# Antibody variants against a xylanase inhibitor N-terminal domain-containing protein

The target was a xylanase inhibitor N-terminal domain-containing protein from flowering plants (Mesangiospermae), possibly just one domain of it.

Target sequence: MVLKLAPLLAVVFLLTGHGSAARCRDNKPRVQQTQVGFGEPPRFVVVVQNSCPMCPAVDVHINCGGFPQSLADPKVVMVIGYDDCVVNGGLPLAPLQKLSFNYTHERFGMSPKSWFLQCE

Starting antibody Fv: VH: QVQLVQSGAEVKKPGASVKVSCKAFGYTFTGHFIHWVRQAPGQGLEWVGWILPRFGATNYAQKFQGRVTMTRDTSISTAYMELSRLRSDDTAVYYCARGNADYFSFDIWGQGTMVTVSS VL: DIQMTQSPSSVSASVGDRVTIACRASESISNVLNWYQQRPGKAPQLLIYAASKLQSGVPSRFSGSGSGTDFTLTINSLQPEDFATYYCQQDNGSPRTFGGGTKLEIK

The two are predicted to dock like this:
Amino acid sequence: MVLKLAPLLAVVFLLTGHGSAARCRDNKPRVQQTQVGFGEPPRFVVVVQNSCPMCPAVDVHINCGGFPQSLADPKVVMVIGYDDCVVNGGLPLAPLQKLSFNYTHERFGMSPKSWFLQCE
Amino acid sequence: QVQLVQSGAEVKKPGASVKVSCKAFGYTFTGHFIHWVRQAPGQGLEWVGWILPRFGATNYAQKFQGRVTMTRDTSISTAYMELSRLRSDDTAVYYCARGNADYFSFDIWGQGTMVTVSS
Amino acid sequence: DIQMTQSPSSVSASVGDRVTIACRASESISNVLNWYQQRPGKAPQLLIYAASKLQSGVPSRFSGSGSGTDFTLTINSLQPEDFATYYCQQDNGSPRTFGGGTKLEIK
């Protein structure tokens, strides 16, 4: 389709997600922790997802309690202090991107702490 | 042996900048924080900020925002703290310390670098 | 910012005495409280982390207790090398903050 005779290209531009950008204003990253090992100590998988379908999420932090750095790869989750862990080294999570890590230890509470959506 | 070794004492005039180095020995430099703490003569300890050498991420006390820059060179296991627009109340011993991300403490300290700011 | 209030600011004591130093946080820091010893002209050294856990190589006459906002360092049977300044420090949040210090002097 060529631009000078392509009303279909104009229709494609009209489908840009204005409503999706408005939805992302309230979308916090999803943090889900699932027990996958039932021995002593137990094993958990943590999945962090940018739940915005349009905008990258940058500088994503999670509450992580006293999570020790030795339990995880700092490229995936970096402990910067008590109850403050940075996912993906602070690099963008693409729209809807998931990032996961696992650990073998008694459960740490984990929840979203801070993030910035780059919608522009 | 695990240790942090800092650069030598500095004498500066007001308005100048100073850059203090902190070289790590005996452990994986990129696996731990480096914190900077200062102590004015006869005074207590004051936290300046941290750097995480693997990524170069930093966090500064609000008091130093805009005047402090922390960097590192991972190839020589060295952290740096630069403080600009020096004034007389910046006179202090500046320490680097290793931050332990498992136990949340400063478990290894450098010997300190005296920075004197006088006209 | 979490303010750390340390008391007393100084104490005189004799070898063999028991000394107690208090530290109070302006808000709960759970157990994320450290104690450091600084001998004159030297860098600080970690004594206690997580409020009560002894750093490797620290004599058992040192002990720490507390959680939340109120913390205590206790030194049993003081030795000559214990005459120094002691600092508490919270590592619970940014900025990290220290108590004002307690100078322990020989009587």
């Amino acid at each position: 389709m060529v631009l000078k005779l392509a009303p279909l290209l104009a229709v494609v531009f009209l489908l840009t997600g204005h409503g999706s950008a408005a939805r992302c204003r309230d979308n916090k990253p999803r943090v889900q922790q699932t027990q996958v090992g039932f021995g002593e100590p137990p094993r958990f998988v943590v999945v962090v997802q940018n739940s915005c379908p349009m905008c990258p999420a940058v500088d994503v932090h999670i509450n992580c309690g006293g999570f020790p750095q030795s339990l995880a790869d700092p490229k995936v989750v970096m402990v910067i202090g008590y109850d403050d862990c940075v996912v993906n080294g602070g690099l963008p999570l693409a729209p809807l991107q998931k990032l996961s890590f696992n650990y073998t230890h008694e459960r740490f509470g984990m929840s979203p702490k801070s993030w910035f959506l780059q919608c522009e | 042996q695990v240790q942090l070794v800092q650069s030598g004492a500095e004498v500066k005039k007001p308005g100048a900048s100073v850059k203090v180095s902190c070289k790590a020995f005996g452990y994986t430099f990129t696996g731990h924080f480096i914190h900077w703490v200062r102590q004015a003569p006869g005074q207590g300890l004051e936290w300046v900020g941290w750097i995480l050498p693997r990524f170069g991420a930093t966090n500064y006390a609000q008091k130093f925002q805009g005047r402090v820059t922390m960097t590192r060179d991972t190839s020589i296991s060295t952290a740096y703290m630069e403080l600009s627009r020096l004034r007389s109340d910046d006179t202090a011993v500046y320490y680097c310390a290793r931050g332990n991300a498992d136990y949340f403490s400063f478990d290894i300290w450098g010997q300190g670098t005296m920075v004197t700011v006088s006209s | 910012d979490i303010q750390m209030t340390q008391s007393p600011s100084s104490v005189s004591a004799s070898v063999g005495d028991r000394v107690t130093i208090a530290c109070r946080a302006s808000e709960s820091i759970s157990n994320v409280l450290n104690w450091y010893q600084q001998r004159p002209g030297k860098a600080p050294q970690l004594l206690i982390y997580a409020a009560s856990k002894l750093q490797s190589g620290v004599p058992s006459r040192f002990s720490g207790s507390g959680s939340g906002t109120d913390f205590t360092l206790t030194i049993n049977s003081l030795q000559p090398e214990d005459f120094a300044t002691y600092y508490c420090q919270q590592d619970n949040g940014s900025p990290r903050t220290f108590g004002g210090g307690t100078k322990l002097e020989i009587k």

The site on the target centered on a strand made of M78, V79, I80 and G81. Around it lay the helical residues Q69 and S70 and the loop residues G66, F67, P68, K75, Y82 and G89. Everything said here about contacts and binding comes from computed structures, not from measurements.

In the starting model, heavy-chain F33, W50 and L52 lay against the strand, heavy-chain A101 and D102 made hydrogen bonds at the helix, and light-chain V32 met target Y82. Numbering is sequential along each chain and follows no antibody scheme. Each design was built on the best one so far, called the parent.

## 1. Heavy-chain positions 50 and 104

Carrying W to M at heavy-chain position 50 and F to T at heavy-chain position 104, the antibody was predicted to bind far less well than the parent. W50, in CDR-H2, had rested on target I80, while F104, in CDR-H3, had spanned target G66, V79, G81 and Y82. With both rings gone, the antibody could not be placed reliably. This design alone could not apportion the damage, and neither edit was kept.

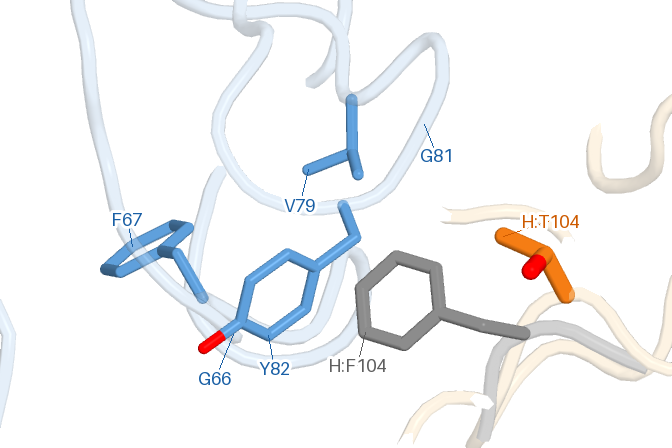
F to T at heavy-chain position 104, overlaid on the parent's pose, with the old side chain gray, the new one orange, and target G66, F67, V79, G81 and Y82 blue. Here and below, any dashes link polar atoms that lie close in one sampled model; the text goes by what most predictions agree on, which may be fewer bonds.

## 2. Heavy-chain position 50

On its own, W to M at heavy-chain position 50 had an unfavorable predicted effect on binding. Again no dependable binding geometry emerged. Methionine is hydrophobic but slim and flexible, and it probably could not replace the broad face that tryptophan offered target I80. W50 stayed.

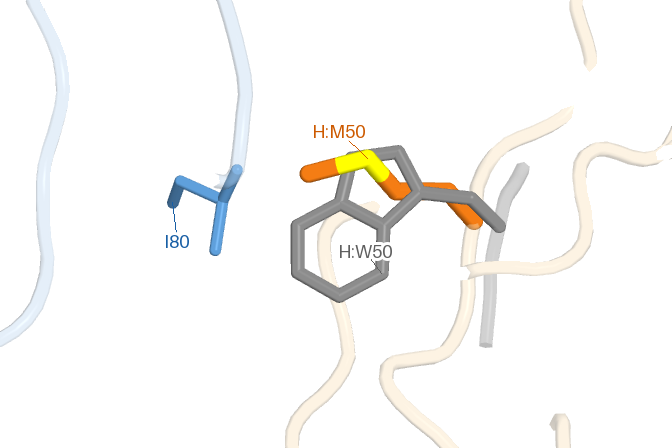
W to M at heavy-chain position 50, beside target I80.

## 3. Heavy-chain position 33

With F to P at heavy-chain position 33, predicted binding was about equivalent to the parent's. This CDR-H1 phenylalanine had leaned on target I80, whereas proline only grazed M78 and V79. The ring therefore seemed to offer little net benefit. The parent was retained.

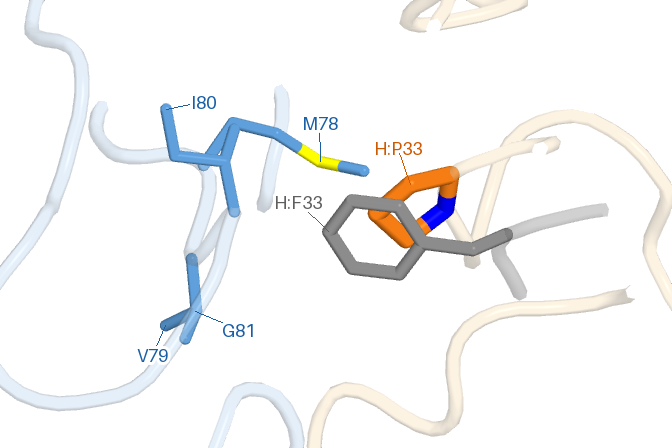
F to P at heavy-chain position 33, along target M78 through G81.

## 4. Light-chain position 30

After S to I at light-chain position 30, modelled affinity held at about the parent's level. Serine, in CDR-L1, had scarcely reached target Y82, and isoleucine settled against it. An added hydrophobic contact does not always bring a gain, and the edit was set aside.

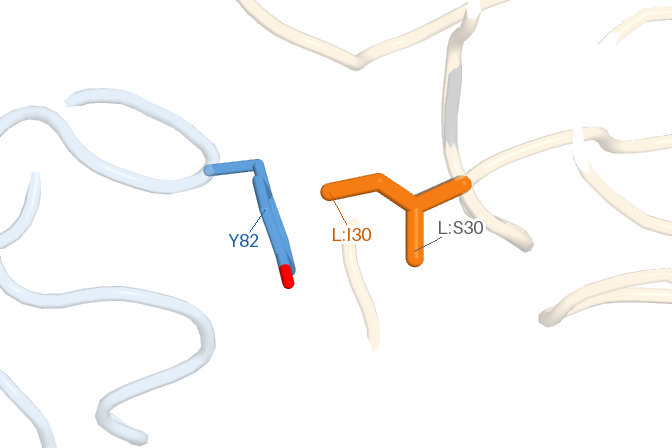
S to I at light-chain position 30, next to target Y82.

## 5. Heavy-chain position 33

The design with F to I at heavy-chain position 33 came out ahead of the parent in predicted affinity. Isoleucine touched target I80 more lightly than phenylalanine had, so the contacts did not explain the gain. A compact, branched side chain may have fitted better than the ring without imposing proline's backbone constraints. This design became the parent.

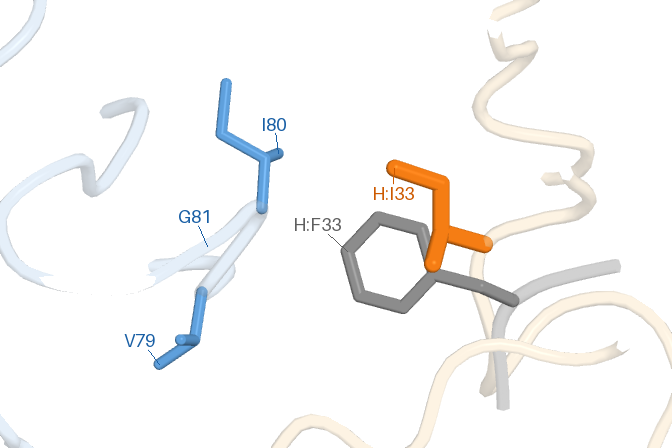
F to I at heavy-chain position 33, facing target V79, I80 and G81.

## 6. Heavy-chain position 102

Carrying D to G at heavy-chain position 102, the antibody was severely impaired in predicted binding. The CDR-H3 aspartate had sat against target P68 and hydrogen-bonded to the backbone of Q69 and S70, as well as to the S70 side chain. The glycine variant gave no trustworthy complex, plausibly because it lost these anchors and loosened the loop. D102 was retained.

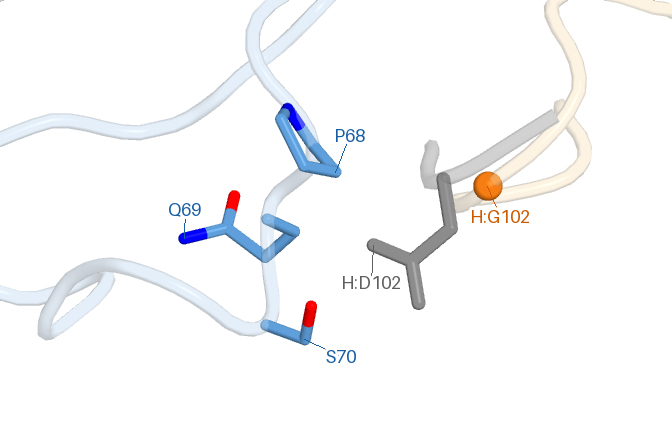
D to G at heavy-chain position 102, with target P68, Q69 and S70.

## 7. Heavy-chain position 55 and light-chain position 92

Together, F to Y at heavy-chain position 55 and N to Y at light-chain position 92 had a favorable computed effect on binding. In CDR-H2, F55 had contacted target M78 and G89, and tyrosine kept only G89. In CDR-L3, both the old and new residues lay against target Y82, although tyrosine could offer it a larger, aromatic surface. Neither edit was tested alone, so the credit belonged to the pair, and both entered the parent.

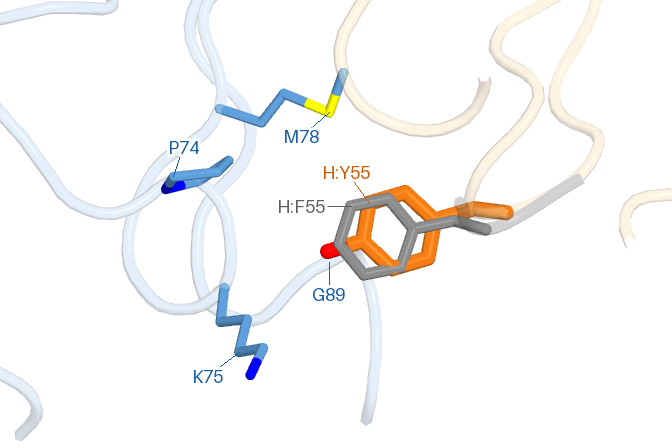
F to Y at heavy-chain position 55, near target P74, K75, M78 and G89.

## 8. Heavy-chain position 102

With D to Q at heavy-chain position 102, predicted binding was worse than the parent's. Glutamine preserved the contact with target P68 and both hydrogen bonds to S70, but lost the bond to the Q69 backbone. Aspartate's short, charged side chain probably suited this stretch of helix better, and the partial loss fitted a milder penalty than glycine's. The edit was dropped.

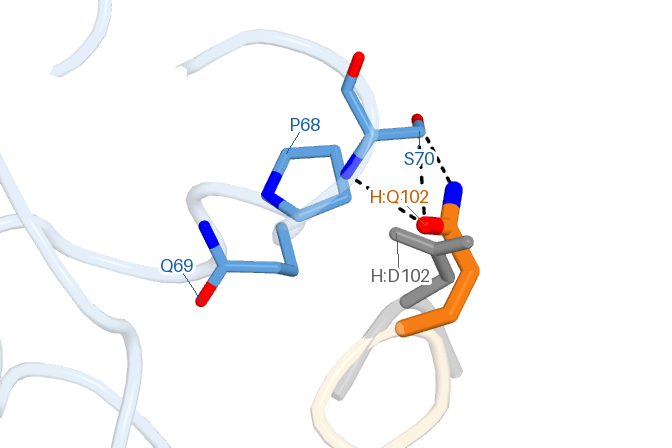
D to Q at heavy-chain position 102, with target P68, Q69 and S70.

## 9. Heavy-chain position 104 and light-chain position 96

After F to M at heavy-chain position 104 and R to T at light-chain position 96, modelled affinity fell sharply. F104 had covered target G66, V79, G81 and Y82, while R96, in CDR-L3, only brushed I80 and G81 in the parent. The variant found no convincing placement. Loss of the ring was a plausible cause, but the arginine could also have mattered. Both edits were discarded.

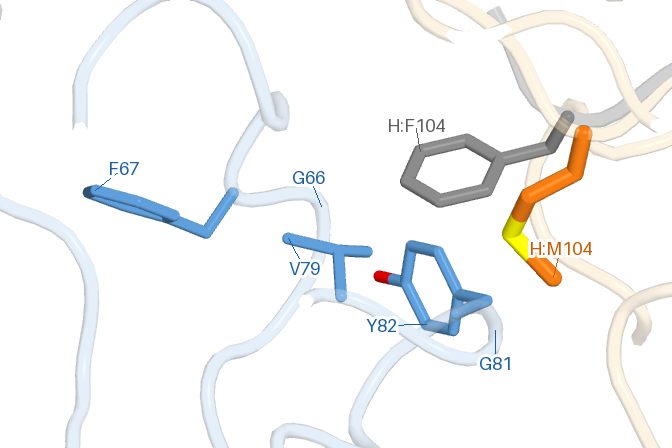
F to M at heavy-chain position 104, overlaid on the parent's pose among target G66, F67, V79, G81 and Y82.

## 10. Light-chain position 91

The design with D to K at light-chain position 91 came out far behind the parent in predicted affinity. The CDR-L3 aspartate had made only glancing contact with target Y82, too little to explain why the modelled complex became uncertain. A longer side chain of opposite charge may have disturbed the neighboring antibody loops. D91 stayed.

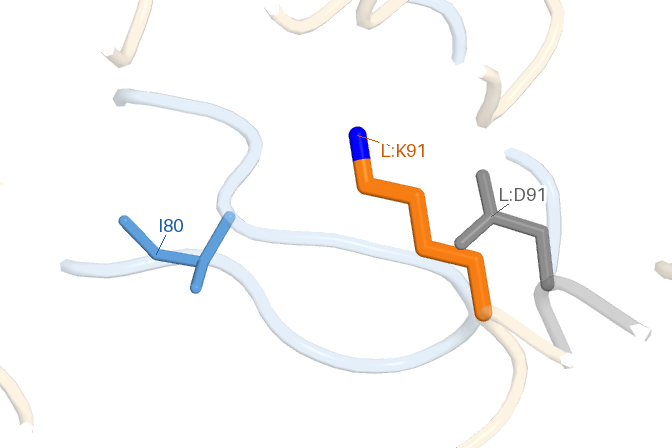
D to K at light-chain position 91, with target I80.

## 11. Heavy-chain position 104

Carrying F to V at heavy-chain position 104, the antibody was expected to bind much more weakly than the parent. No reliable arrangement replaced the one in which the ring had met target G66, V79, G81 and Y82. This edit isolated the position and suggested that hydrophobicity was not enough without phenylalanine's reach and flat shape. F104 was kept.

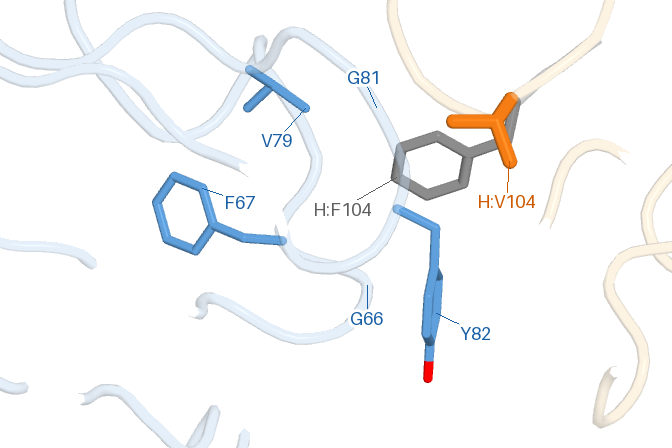
F to V at heavy-chain position 104, overlaid on the parent's pose beside target G66, F67, V79, G81 and Y82.

## 12. Heavy-chain positions 52 and 104

Combining L to I at heavy-chain position 52 with F to I at heavy-chain position 104 had a strongly unfavorable predicted effect. I52 kept leucine's contacts with target M78 and I80, but I104 reached only G81. Heavy-chain A101 also exchanged its backbone hydrogen bond to target Q69 for simple packing, and heavy-chain Y55 picked up target V86. The lost contacts pointed toward position 104 without clearing position 52, and the parent was unchanged.

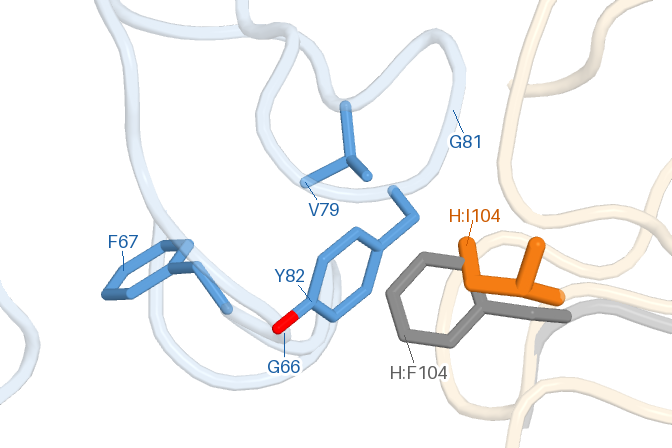
F to I at heavy-chain position 104, among target G66, F67, V79, G81 and Y82.

## 13. Heavy-chain positions 52 and 101

With L to N at heavy-chain position 52 and A to I at heavy-chain position 101, computed binding was far worse than the parent's. L52 had covered target M78 and I80, while A101 had nestled against V79 and bonded backbone to backbone with Q69. The variant could not be positioned with confidence. A polar amide on a hydrophobic patch, crowding at position 101, or both could have been responsible. Neither edit went forward.

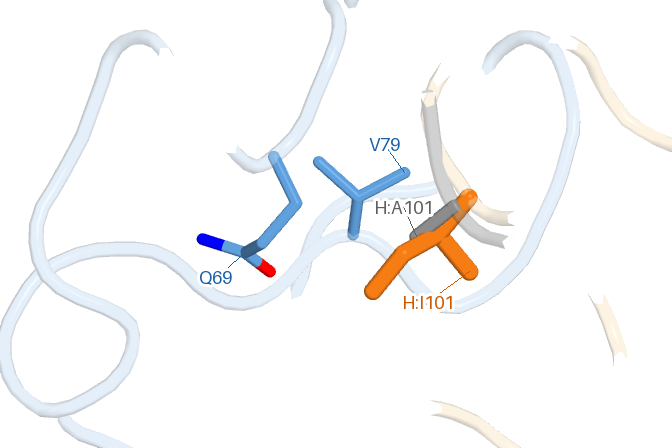
A to I at heavy-chain position 101, near target Q69 and V79.

## 14. Light-chain position 30

After S to W at light-chain position 30, predicted affinity decreased relative to the parent. Tryptophan pressed against target Y82, which serine had only skimmed, and heavy-chain A101 gained contact with target Q69. These additions did not explain the decline, though the bulky ring may have carried a cost that isoleucine avoided. S30 remained.

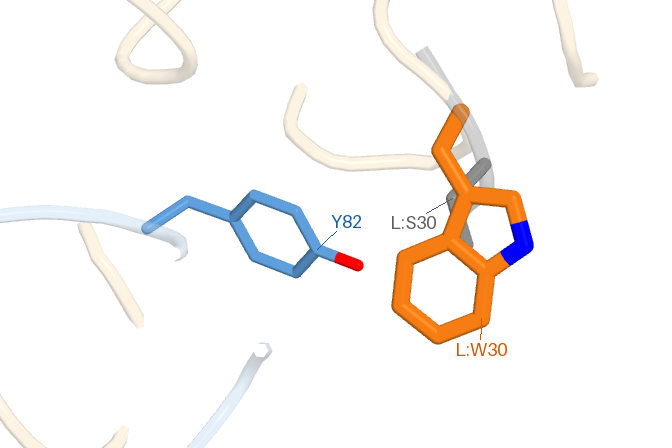
S to W at light-chain position 30, next to target Y82.

## 15. Heavy-chain position 99

The design with G to W at heavy-chain position 99 came out far ahead of the parent in predicted affinity. The CDR-H3 glycine had made no consistent contact, whereas tryptophan lay across target V79, I80 and G81. Heavy-chain A101 gained packing against target Q69, and heavy-chain L52 lost touch with I80. The large ring probably filled unused space over the hydrophobic strand, and the edit was kept.

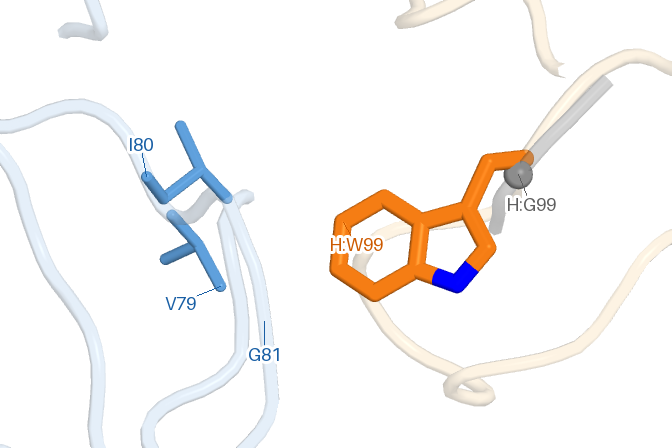
G to W at heavy-chain position 99, with target V79, I80 and G81.

## What the predictions favored

Design 15 was the best overall, with a confidently modelled interface and far better predicted binding than the start. It carried F to I at position 33, F to Y at position 55 and G to W at position 99 in the heavy chain, plus N to Y at light-chain position 92.

Final sequence: VH: QVQLVQSGAEVKKPGASVKVSCKAFGYTFTGHIIHWVRQAPGQGLEWVGWILPRYGATNYAQKFQGRVTMTRDTSISTAYMELSRLRSDDTAVYYCARWNADYFSFDIWGQGTMVTVSS VL: DIQMTQSPSSVSASVGDRVTIACRASESISNVLNWYQQRPGKAPQLLIYAASKLQSGVPSRFSGSGSGTDFTLTINSLQPEDFATYYCQQDYGSPRTFGGGTKLEIK

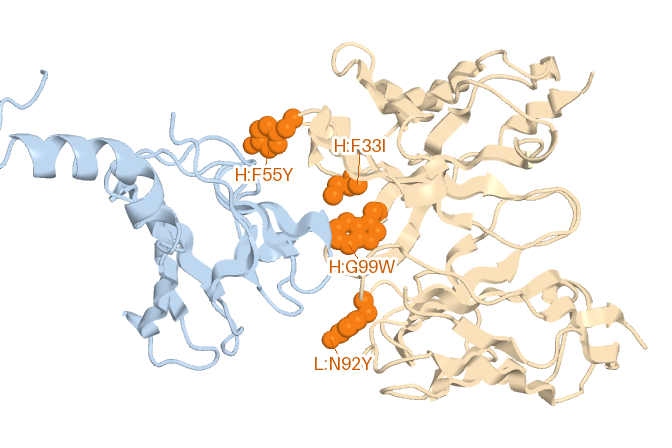
The final complex, with the target pale blue, the antibody pale orange and the side chains that differ from the start as orange spheres.

The predictions favored broad aromatic cover of the target's strand by heavy-chain W50, W99 and F104. Beside them, heavy-chain position 33 did best with isoleucine, and heavy-chain L52 covered target M78. At the target's Q69 and S70, the preferred arrangement was a hydrogen-bonding aspartate at heavy-chain position 102, next to the backbone bond of the small A101. Tyrosines at heavy-chain position 55 and light-chain position 92, against target G89 and Y82 respectively, were favored as a pair.

The predictions argued against trading heavy-chain W50 or F104 for smaller, nonaromatic residues, giving up the hydrogen bonds of heavy-chain D102, or putting lysine at light-chain position 91. They also disfavored combining asparagine at heavy-chain position 52 with isoleucine at position 101. Extra bulk at light-chain position 30 was neutral at best, so the most promising place for a large side chain was over the target's V79, I80 and G81.